# Nanobody swaps against an ERCC4 domain-containing protein from Staphylothermus marinus

Target sequence, possibly a single domain of the protein: MGFCDYIVSVDEYFVGVERKTPSDFANSVIDNRVFNQAYMLSIIFPRSYILIEGFMFEAQAFSNFPRRAYIGALVSLSLKTAPHGQRGSVSIISVETKSDVITFLELLNKQLEEKDFTNL

Starting nanobody: EVQLVESGGGQVETGGSLRLSCQASGSTSSILVLAWFRQRPGKEREFVATIITSDDTTTYGSSVKGRFTISRDNAKSTVYLQMNSLKPEDTAVYYCYARLNIRASWGQGTQVTVSS

Modelled complex:
């Protein structure tokens, strides 16, 4: 389904959210998919997230993806997705559980409704 | 603020062609990206094509690459989607989309129906 899992929309604000498990993240680093996804998110949305649901050790345990490589991918993505020029922001955030993903989406929607990002 | 109005939708037979247009008005010089999305029956809205206003770089969804072409006429503040070799699975409401720095706008959508 397109290139992101959720769209949070309030008025003219649109935020894209791509959810991944740590193993999905690791696999998408290996095949370069996550970098292409991040680029497209940065083009389409003024603000977007890659939301990792789970713990880093899961990538090692289930995908044989070393901790150093995992951290390296996070650093690389954050450097390459910082907002500049015409590209929107792509933030990488980790939460622990499916319930946390739901809470993230609810709070994102609430803060967009309240315009809680325009006063900084 | 940017307003977007699509036109050019309609009915066409499999293998046919249509050209969609989207007229932008308002703060059109602030538009950084123009795009087309579509929503097929029973499906969520999906990406079709983008064009970056600074250098006209284009990107396409995998299901339309090679068949659809996005282009624009800056003087007319208009973005186009040329749709060739249409298939029944291209039946959808097509939406024009404009992204600014922190805001974005959608058009109302235009129906494309591809009959077999």
């Amino acid at each position: 389904m397109g290139f992101c899992d959720y769209i949070v929309s309030v008025d003219e604000y649109f935020v894209g959210v791509e959810r991944k498990t740590p193993s999905d993240f690791a696999n998408s680093v290996i095949d370069n998919r996550v970098f292409n996804q991040a680029y497209m998110l940065s083009i389409i949305f003024p603000r977007s997230y890659i939301l990792i649901e789970g713990f880093m050790f899961e990538a090692q345990a289930f995908s044989n993806f070393p901790r150093r490589a995992y951290i390296g991918a996070l650093v690389s993505l954050s450097l390459k997705t910082a907002p500049h020029g015409q590209r929107g922001s792509v933030s990488i955030i980790s939460v622990e559980t499916k319930s946390d993903v739901i809470t993230f989406l609810e709070l994102l929607n609430k803060q967009l409704e309240e315009k809680d990002f325009t006063n900084l | 603020e940017v307003q977007l109005v699509e036109s050019g939708g309609g009915q066409v037979e499999t293998g046919g062609s249509l050209r969609l247009s989207c007229q932008a008005s308002g703060s059109t010089s602030s538009i950084l990206v123009l795009a087309w999305f579509r929503q097929r029956p029973g499906k969520e809205r999906e990406f079709v094509a983008t064009i970056i206003t600074s250098d006209d770089t284009t990107t396409y969804g995998s299901s339309v690459k090679g068949r659809f072409t996005i282009s624009r006429d800056n003087a007319k503040s208009t973005v186009y989607l040329q749709m060739n070799s249409l298939k029944p699975e291209d039946t959808a409401v097509y939406y024009c989309y404009a992204r600014l720095n922190i805001r974005a706008s959608w058009g109302q959508g235009t129906q494309v129906t591809v009959s077999s």

The site spans a target helix carrying Met40, Ile43 and Ile44, the adjoining Phe45 and Pro46, a stretch from Glu12 to Phe14, and a loop around Gln86. Numbering is sequential along each chain and follows no antibody scheme. All structures and binding outcomes here are computed; none is measured.

Each design makes swaps in the current lead, the best binder so far, and these carry forward only if it becomes the new lead.

## Leu32Trp + Leu100Pro + Ile102Ser + Ala104Gly

Binder Leu32 rests against target Gln86, while Leu100 and Ile102 graze target Pro46. Binder Ala104 lies against target Phe14 and shares a backbone hydrogen bond with target Glu12. The predicted binding verdict is that these swaps worsen it. No reliable complex emerges. Proline and glycine may disturb the shape of CDR3, though no swap is isolated.

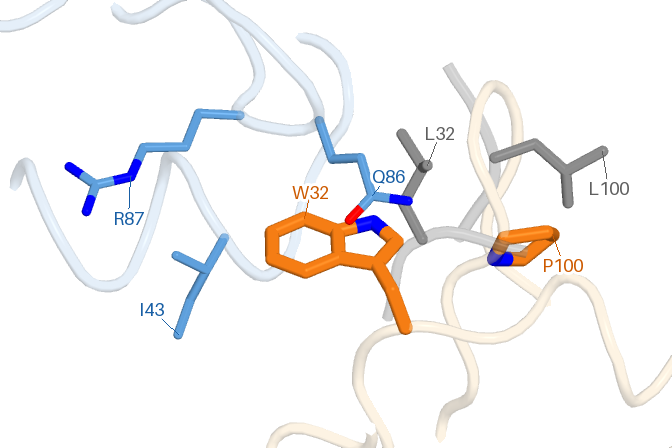
Leu32Trp + Leu100Pro, with old side chains gray, new ones orange, and target Ile43, Gln86 and Arg87 blue. The close-ups each come from a single predicted structure, whose polar contacts are dashed; the text counts only contacts that most of the models share.

## Ile102Trp + Ala104Tyr

Binder Ile102 skims target Tyr13 and Pro46, and Ala104 sits against target Glu12 and Phe14. This design is predicted to bind less strongly than the current lead. Its placement is uncertain, perhaps because large rings fit poorly where the two backbones meet.

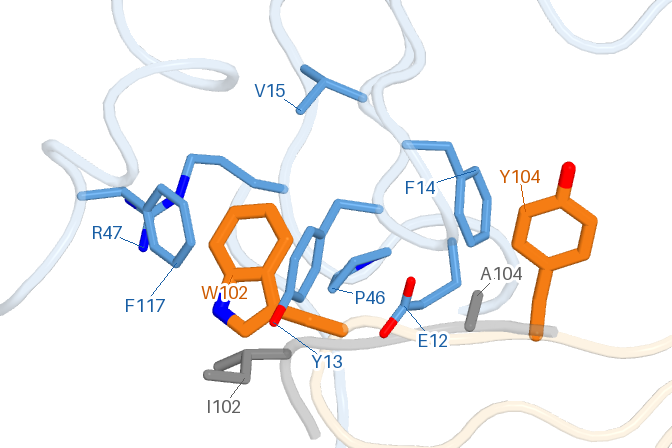
Ile102Trp + Ala104Tyr near target Glu12, Tyr13, Phe14 and Pro46.

## Arg99Val + Asn101Arg

In CDR3, Arg99 hydrogen-bonds to the backbone of target Ile43 and Gln86 and lies along target Ile44, Phe45 and Pro46. Binder Asn101 only brushes that proline. The change greatly hurts predicted binding, leaving no dependable binding mode. Valine has neither arginine's reach nor its hydrogen-bond donors, a likely cause.

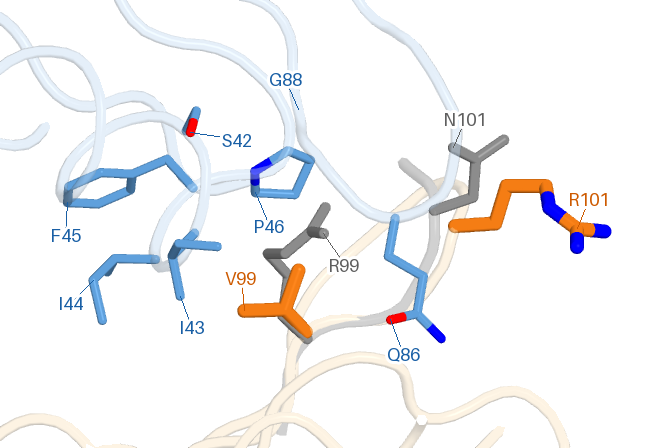
Arg99Val + Asn101Arg overlaid on the lead's pose, beside target Ile43, Pro46 and Gln86.

## Ser54Leu + Arg99Leu

Ser54 in CDR2 and Arg99 in CDR3 both hydrogen-bond to target Gln86. The computed verdict is much worse binding. The nanobody cannot be placed with confidence, plausibly because leucine side chains supply neither polar link.

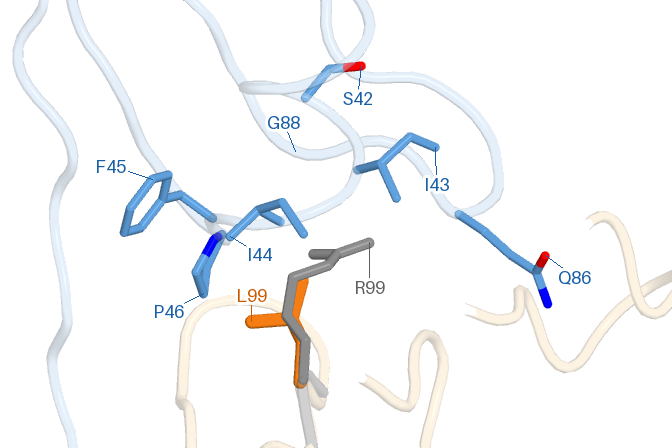
Arg99Leu overlaid on the lead's pose, beside target Ile43, Pro46 and Gln86.

## Thr28Val + Val33Thr

In CDR1, Thr28 has no lasting target contact, and Val33 leans on target Ile43. The design is expected to bind more strongly than the current lead and replaces it.

Binder Thr33 keeps the packing and adds a hydrogen bond to the backbone of target Ile43, which binder Arg99 now also packs against. Threonine has roughly valine's shape but carries a hydroxyl, so it can add a bond without added bulk. This probably explains the gain, since binder Val28 makes no steady contact.

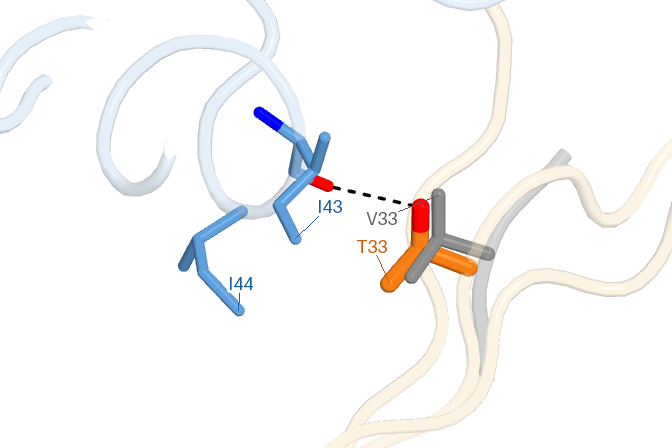
Val33Thr beside target Ile43 and Ile44.

## Tyr97Leu + Arg99Met

Binder Tyr97 presses on target Ile44 and hydrogen-bonds to its backbone, while Arg99 bonds to the target backbone at Ile43 and Gln86. The change hurts modelled binding severely, and no trustworthy complex results. Hydrophobic side chains apparently cannot stand in for both donors at once.

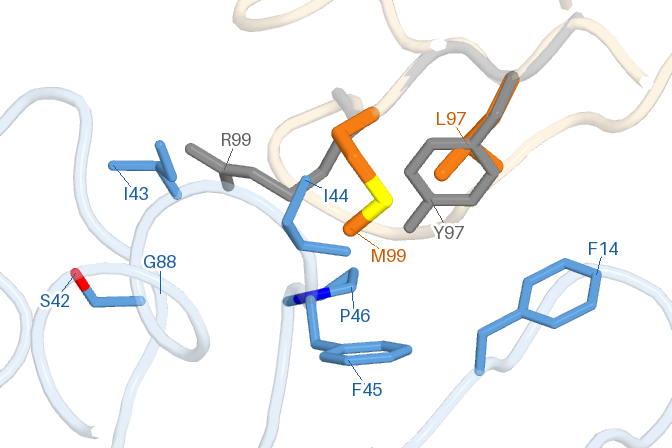
Tyr97Leu + Arg99Met overlaid on the lead's pose, near target Phe14, Ile43 and Ile44.

## Tyr97Met + Asn101Val

Binder Tyr97 holds target Ile44, and Asn101 sits at the edge of target Pro46. On binding, the predicted verdict is a decline. Binder Met97 meets target Phe14 instead, Val101 stays marginal, and Thr33 and Arg99 stop packing against target Ile43. Losing tyrosine's bond to the target backbone may loosen the hold on the helix.

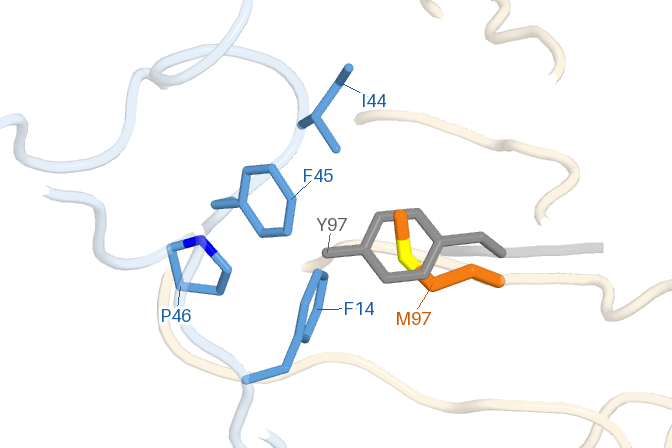
Tyr97Met among target Phe14, Ile44, Phe45 and Pro46.

## Arg99Phe + Arg103Val

Binder Arg99 links the target's helix end and Gln86 loop. Binder Arg103 lies against target Tyr13 and forms a salt bridge with target Glu12. This design is computed to bind far less strongly than the current lead. It has no well-defined placement, possibly because phenylalanine offers bulk without arginine's hydrogen bonds.

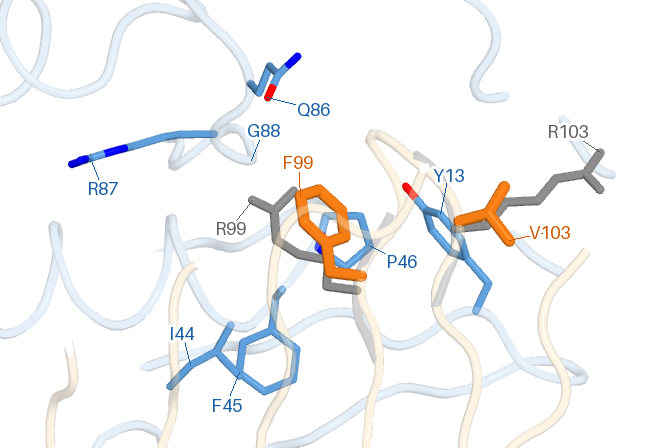
Arg99Phe + Arg103Val near target Tyr13, Pro46 and Gln86.

## Asn101Arg + Arg103Ile

Binder Asn101 scarcely reaches target Pro46, while Arg103 pairs with target Glu12 and covers Tyr13 beside it. The change helps predicted binding, and both swaps enter the current lead.

Binder Ile103 still packs against target Glu12 and Tyr13, Ile102 settles onto that tyrosine, and Arg101 grazes target Pro46 and Gly85. The salt bridge thus appears dispensable, and nonpolar packing may suit this patch better, although either swap could be responsible.

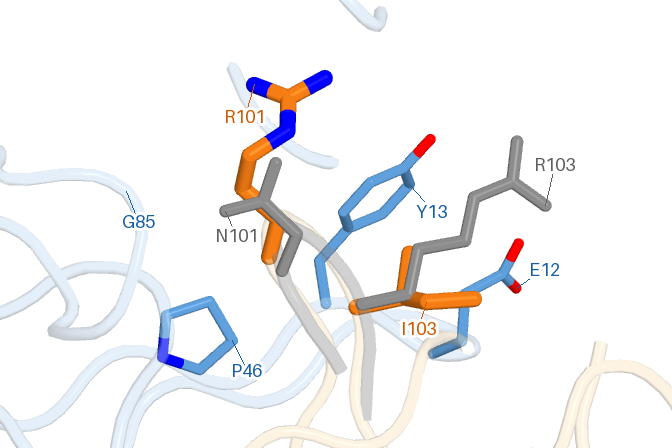
Asn101Arg + Arg103Ile near target Glu12, Tyr13, Pro46 and Gly85.

## Thr33Met + Tyr97Arg

Binder Thr33 and Tyr97 hydrogen-bond to the target backbone at Ile43 and Ile44, respectively. The modelled verdict is much weaker binding, with no reliable docking. Long, flexible replacements probably cannot reproduce the placement of the hydroxyls, and arginine brings charge to a hydrophobic patch.

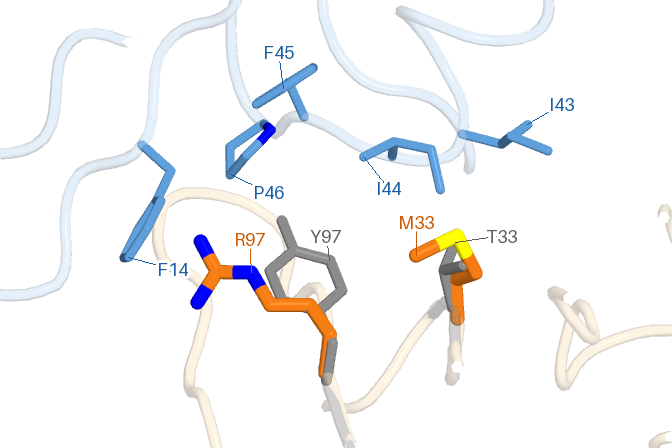
Thr33Met + Tyr97Arg overlaid on the lead's pose, near target Phe14, Ile43 and Ile44.

## Leu32Asn + Ile52Val + Thr59Leu + Arg99Met

Binder Leu32 skims target Gly85 and Gln86, Ile52 skims target Tyr39 and Ile43, and Thr59 rests on target Met40. Binder Arg99 bonds to target Ile43 and Gln86. The design is predicted to bind less strongly than the current lead.

Binder Asn32 hydrogen-bonds to the backbone of target Gln86, and Val52 and Leu59 meet target Ile43. Binder Met99 keeps most of arginine's packing but none of its hydrogen bonds, a loss the new contacts seemingly fail to repay.

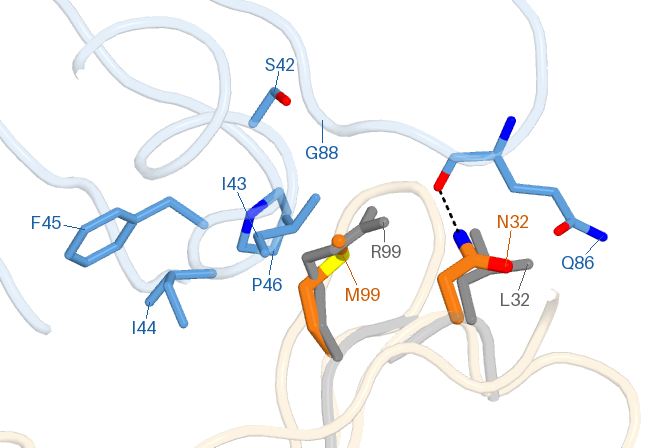
Leu32Asn + Arg99Met near target Ile43, Pro46 and Gln86.

## Leu32Gln + Tyr97Val

Binder Leu32 borders target Gln86, and Tyr97 bonds to target Ile44. The change badly hurts computed binding. Binder Gln32 packs against target Gln86, but Val97 contacts target Phe14 in place of Ile44, and Thr33 and Arg99 lose packing with target Ile43. The resemblance to Tyr97Met points to the missing tyrosine.

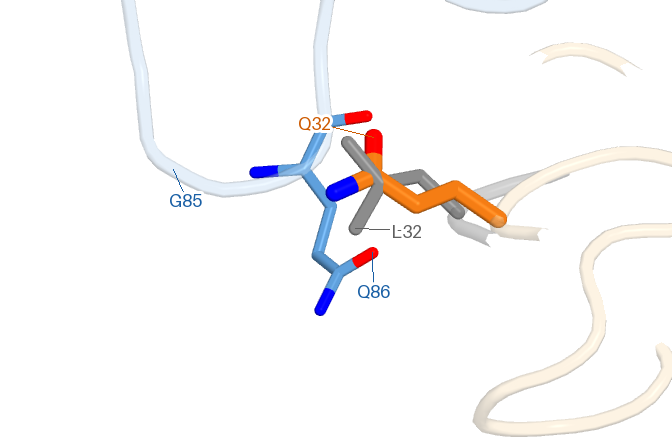
Leu32Gln beside target Gly85 and Gln86.

## Thr33Asn + Thr59Pro + Arg101Lys + Ile103Leu

Binder Thr33 bonds to target Ile43, Thr59 meets target Met40, Arg101 grazes target Pro46 and Gly85, and Ile103 covers target Glu12 and Tyr13. The predicted verdict is poorer binding. The replacements keep similar neighbours, but binder Asn33 lacks threonine's hydrogen bond and Ile102 loses its packing with target Tyr13. Either loss may contribute.

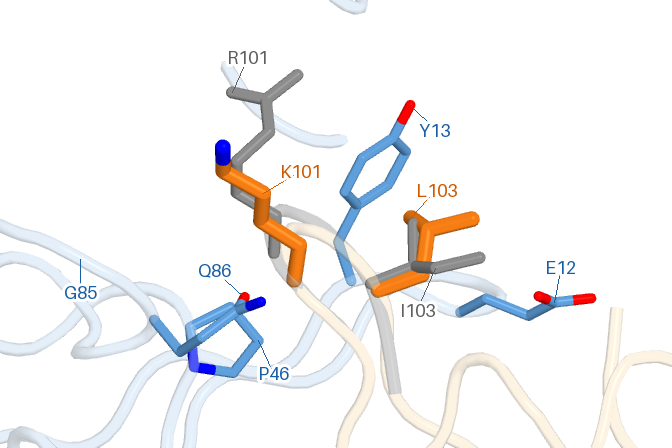
Arg101Lys + Ile103Leu near target Glu12, Tyr13 and Pro46.

## Val28Thr + Leu100Thr

Binder Val28 has no stable target partner, and Leu100 just reaches target Pro46. This design is expected to bind less strongly than the current lead. The contacts are essentially unchanged and do not explain the result.

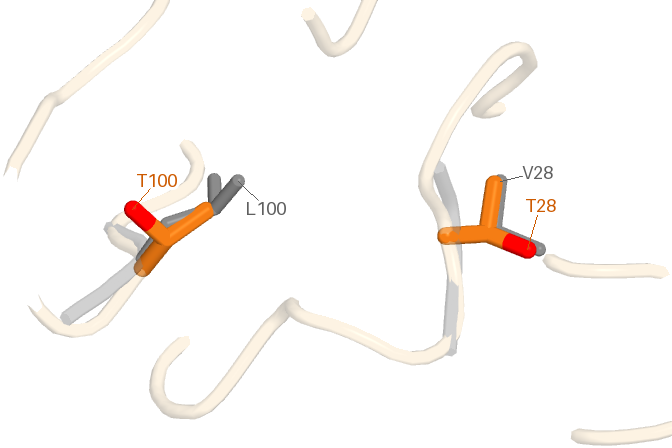
Val28Thr + Leu100Thr, with no target residue close enough to draw.

## Ala35Val + Thr53Val + Arg101Gln + Ile102Leu

Ala35 in CDR1 and Thr53 in CDR2 make no consistent target contact. Binder Arg101 brushes target Pro46 and Gly85, and Ile102 rests on target Tyr13. The change helps modelled binding, making this design the current lead.

Binder Val35 reaches target Ile44, and the backbone of binder Leu102 hydrogen-bonds to target Arg47. Binder Gln101 remains peripheral and Val53 unengaged. Elsewhere, binder Phe37 and Tyr97 gain packing with target Ile7 and Phe14, respectively, and Arg99 trades its bond to target Ile43 for one to Ser42. Fuller hydrophobic packing may help, but no swap can be credited alone.

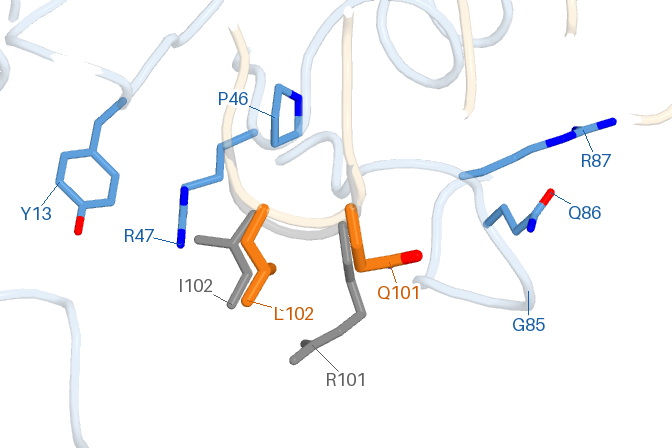
Arg101Gln + Ile102Leu near target Tyr13, Pro46, Arg47 and Gln86.

## Val35Phe + Arg99Leu

Binder Val35 touches target Ile44, and Arg99 bonds to the backbone of target Ser42 and Gln86. The computed verdict is a steep drop in binding, without a credible complex. Leucine removes those bonds, and phenylalanine may overfill the space valine occupies.

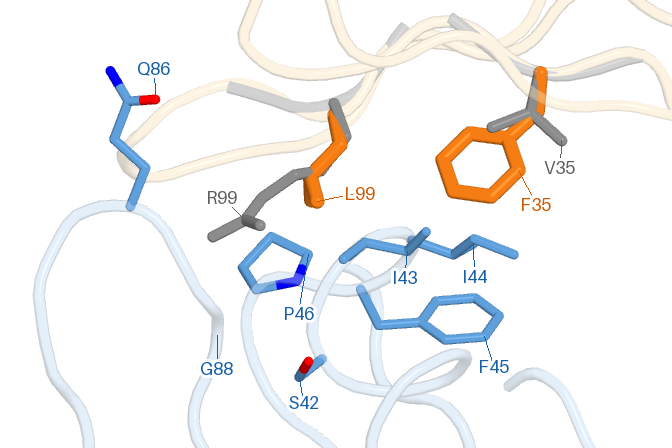
Val35Phe + Arg99Leu overlaid on the lead's pose, near target Ser42, Ile44 and Gln86.

## Thr33Ala + Asp56Gly + Leu100Thr + Ile103Gly

Binder Thr33 bonds to target Ile43, and Ile103 covers target Glu12 and Tyr13. Binder Leu100 skims target Pro46, while Asp56 has no steady partner. The design is predicted to bind far less strongly than the current lead.

The nanobody shifts. Its Ala33 hardly reaches target Ile43, and the other new residues make no lasting contact. Trimming side chains at separate parts of the site probably removes support for the earlier orientation.

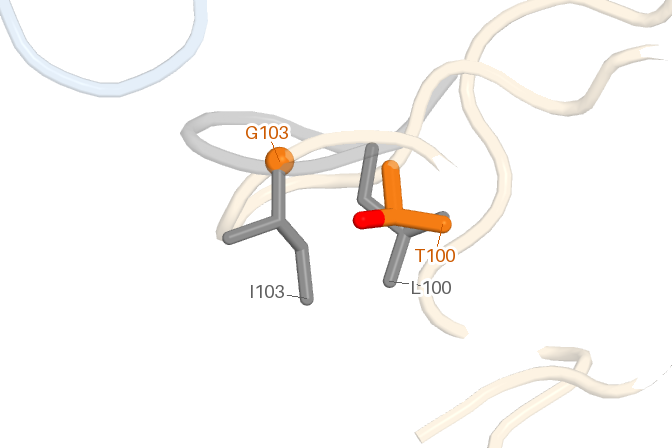
Leu100Thr + Ile103Gly with the old binder overlaid on the new pose and no target residue close enough to draw.

## Leu32Thr + Leu100Val

Binder Leu32 lies against target Gln86, and Leu100 grazes target Pro46. The change sharply hurts predicted binding. Binder Thr32 keeps its contact, but Val100 has none, and some packing against target Phe14, Ile43 and Ile44 is lost. The beta-branched replacements may reshape the loops, though local contacts hardly explain so large a drop.

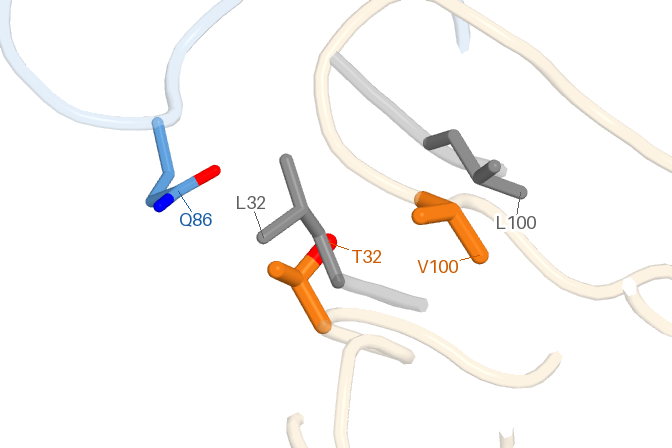
Leu32Thr + Leu100Val with target Gln86.

## The best design and what the target wants

The best design carries Thr28Val + Val33Thr + Ala35Val + Thr53Val + Asn101Gln + Ile102Leu + Arg103Ile. It is predicted to bind far better than the start, with a confidently modelled interface.

Final nanobody: EVQLVESGGGQVETGGSLRLSCQASGSVSSILTLVWFRQRPGKEREFVATIIVSDDTTTYGSSVKGRFTISRDNAKSTVYLQMNSLKPEDTAVYYCYARLQLIASWGQGTQVTVSS

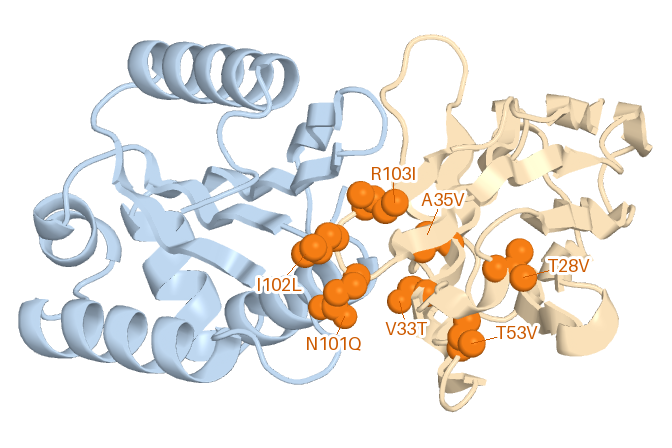
The final complex, with the target pale blue, the binder pale orange and side chains that differ from the start as orange spheres.

The predictions favor a binder that covers the target's hydrophobic helix end while hydrogen-bonding to its backbone. Binder Thr33, Tyr97 and Arg99 do both, using a small hydroxyl side chain, a hydroxyl-bearing ring and a long donor.

Around them, the predictions favor nonpolar packing: binder Val35, Phe37 and Phe47 on target Ile44, binder Ile103 on target Glu12 and Tyr13, and binder Trp106 on target Ile7 and Phe14. Binder Leu102 and the small Ala104 add hydrogen bonds through their own backbones.

The predictions argue against replacing binder Tyr97 or Arg99, dropping the hydroxyl at 33, crowding 102 and 104 with rings, or stripping the side chain from 103. They also favor keeping binder Leu32 and Leu100 despite their modest contacts. Every design combines swaps, so these single-position preferences remain inferences.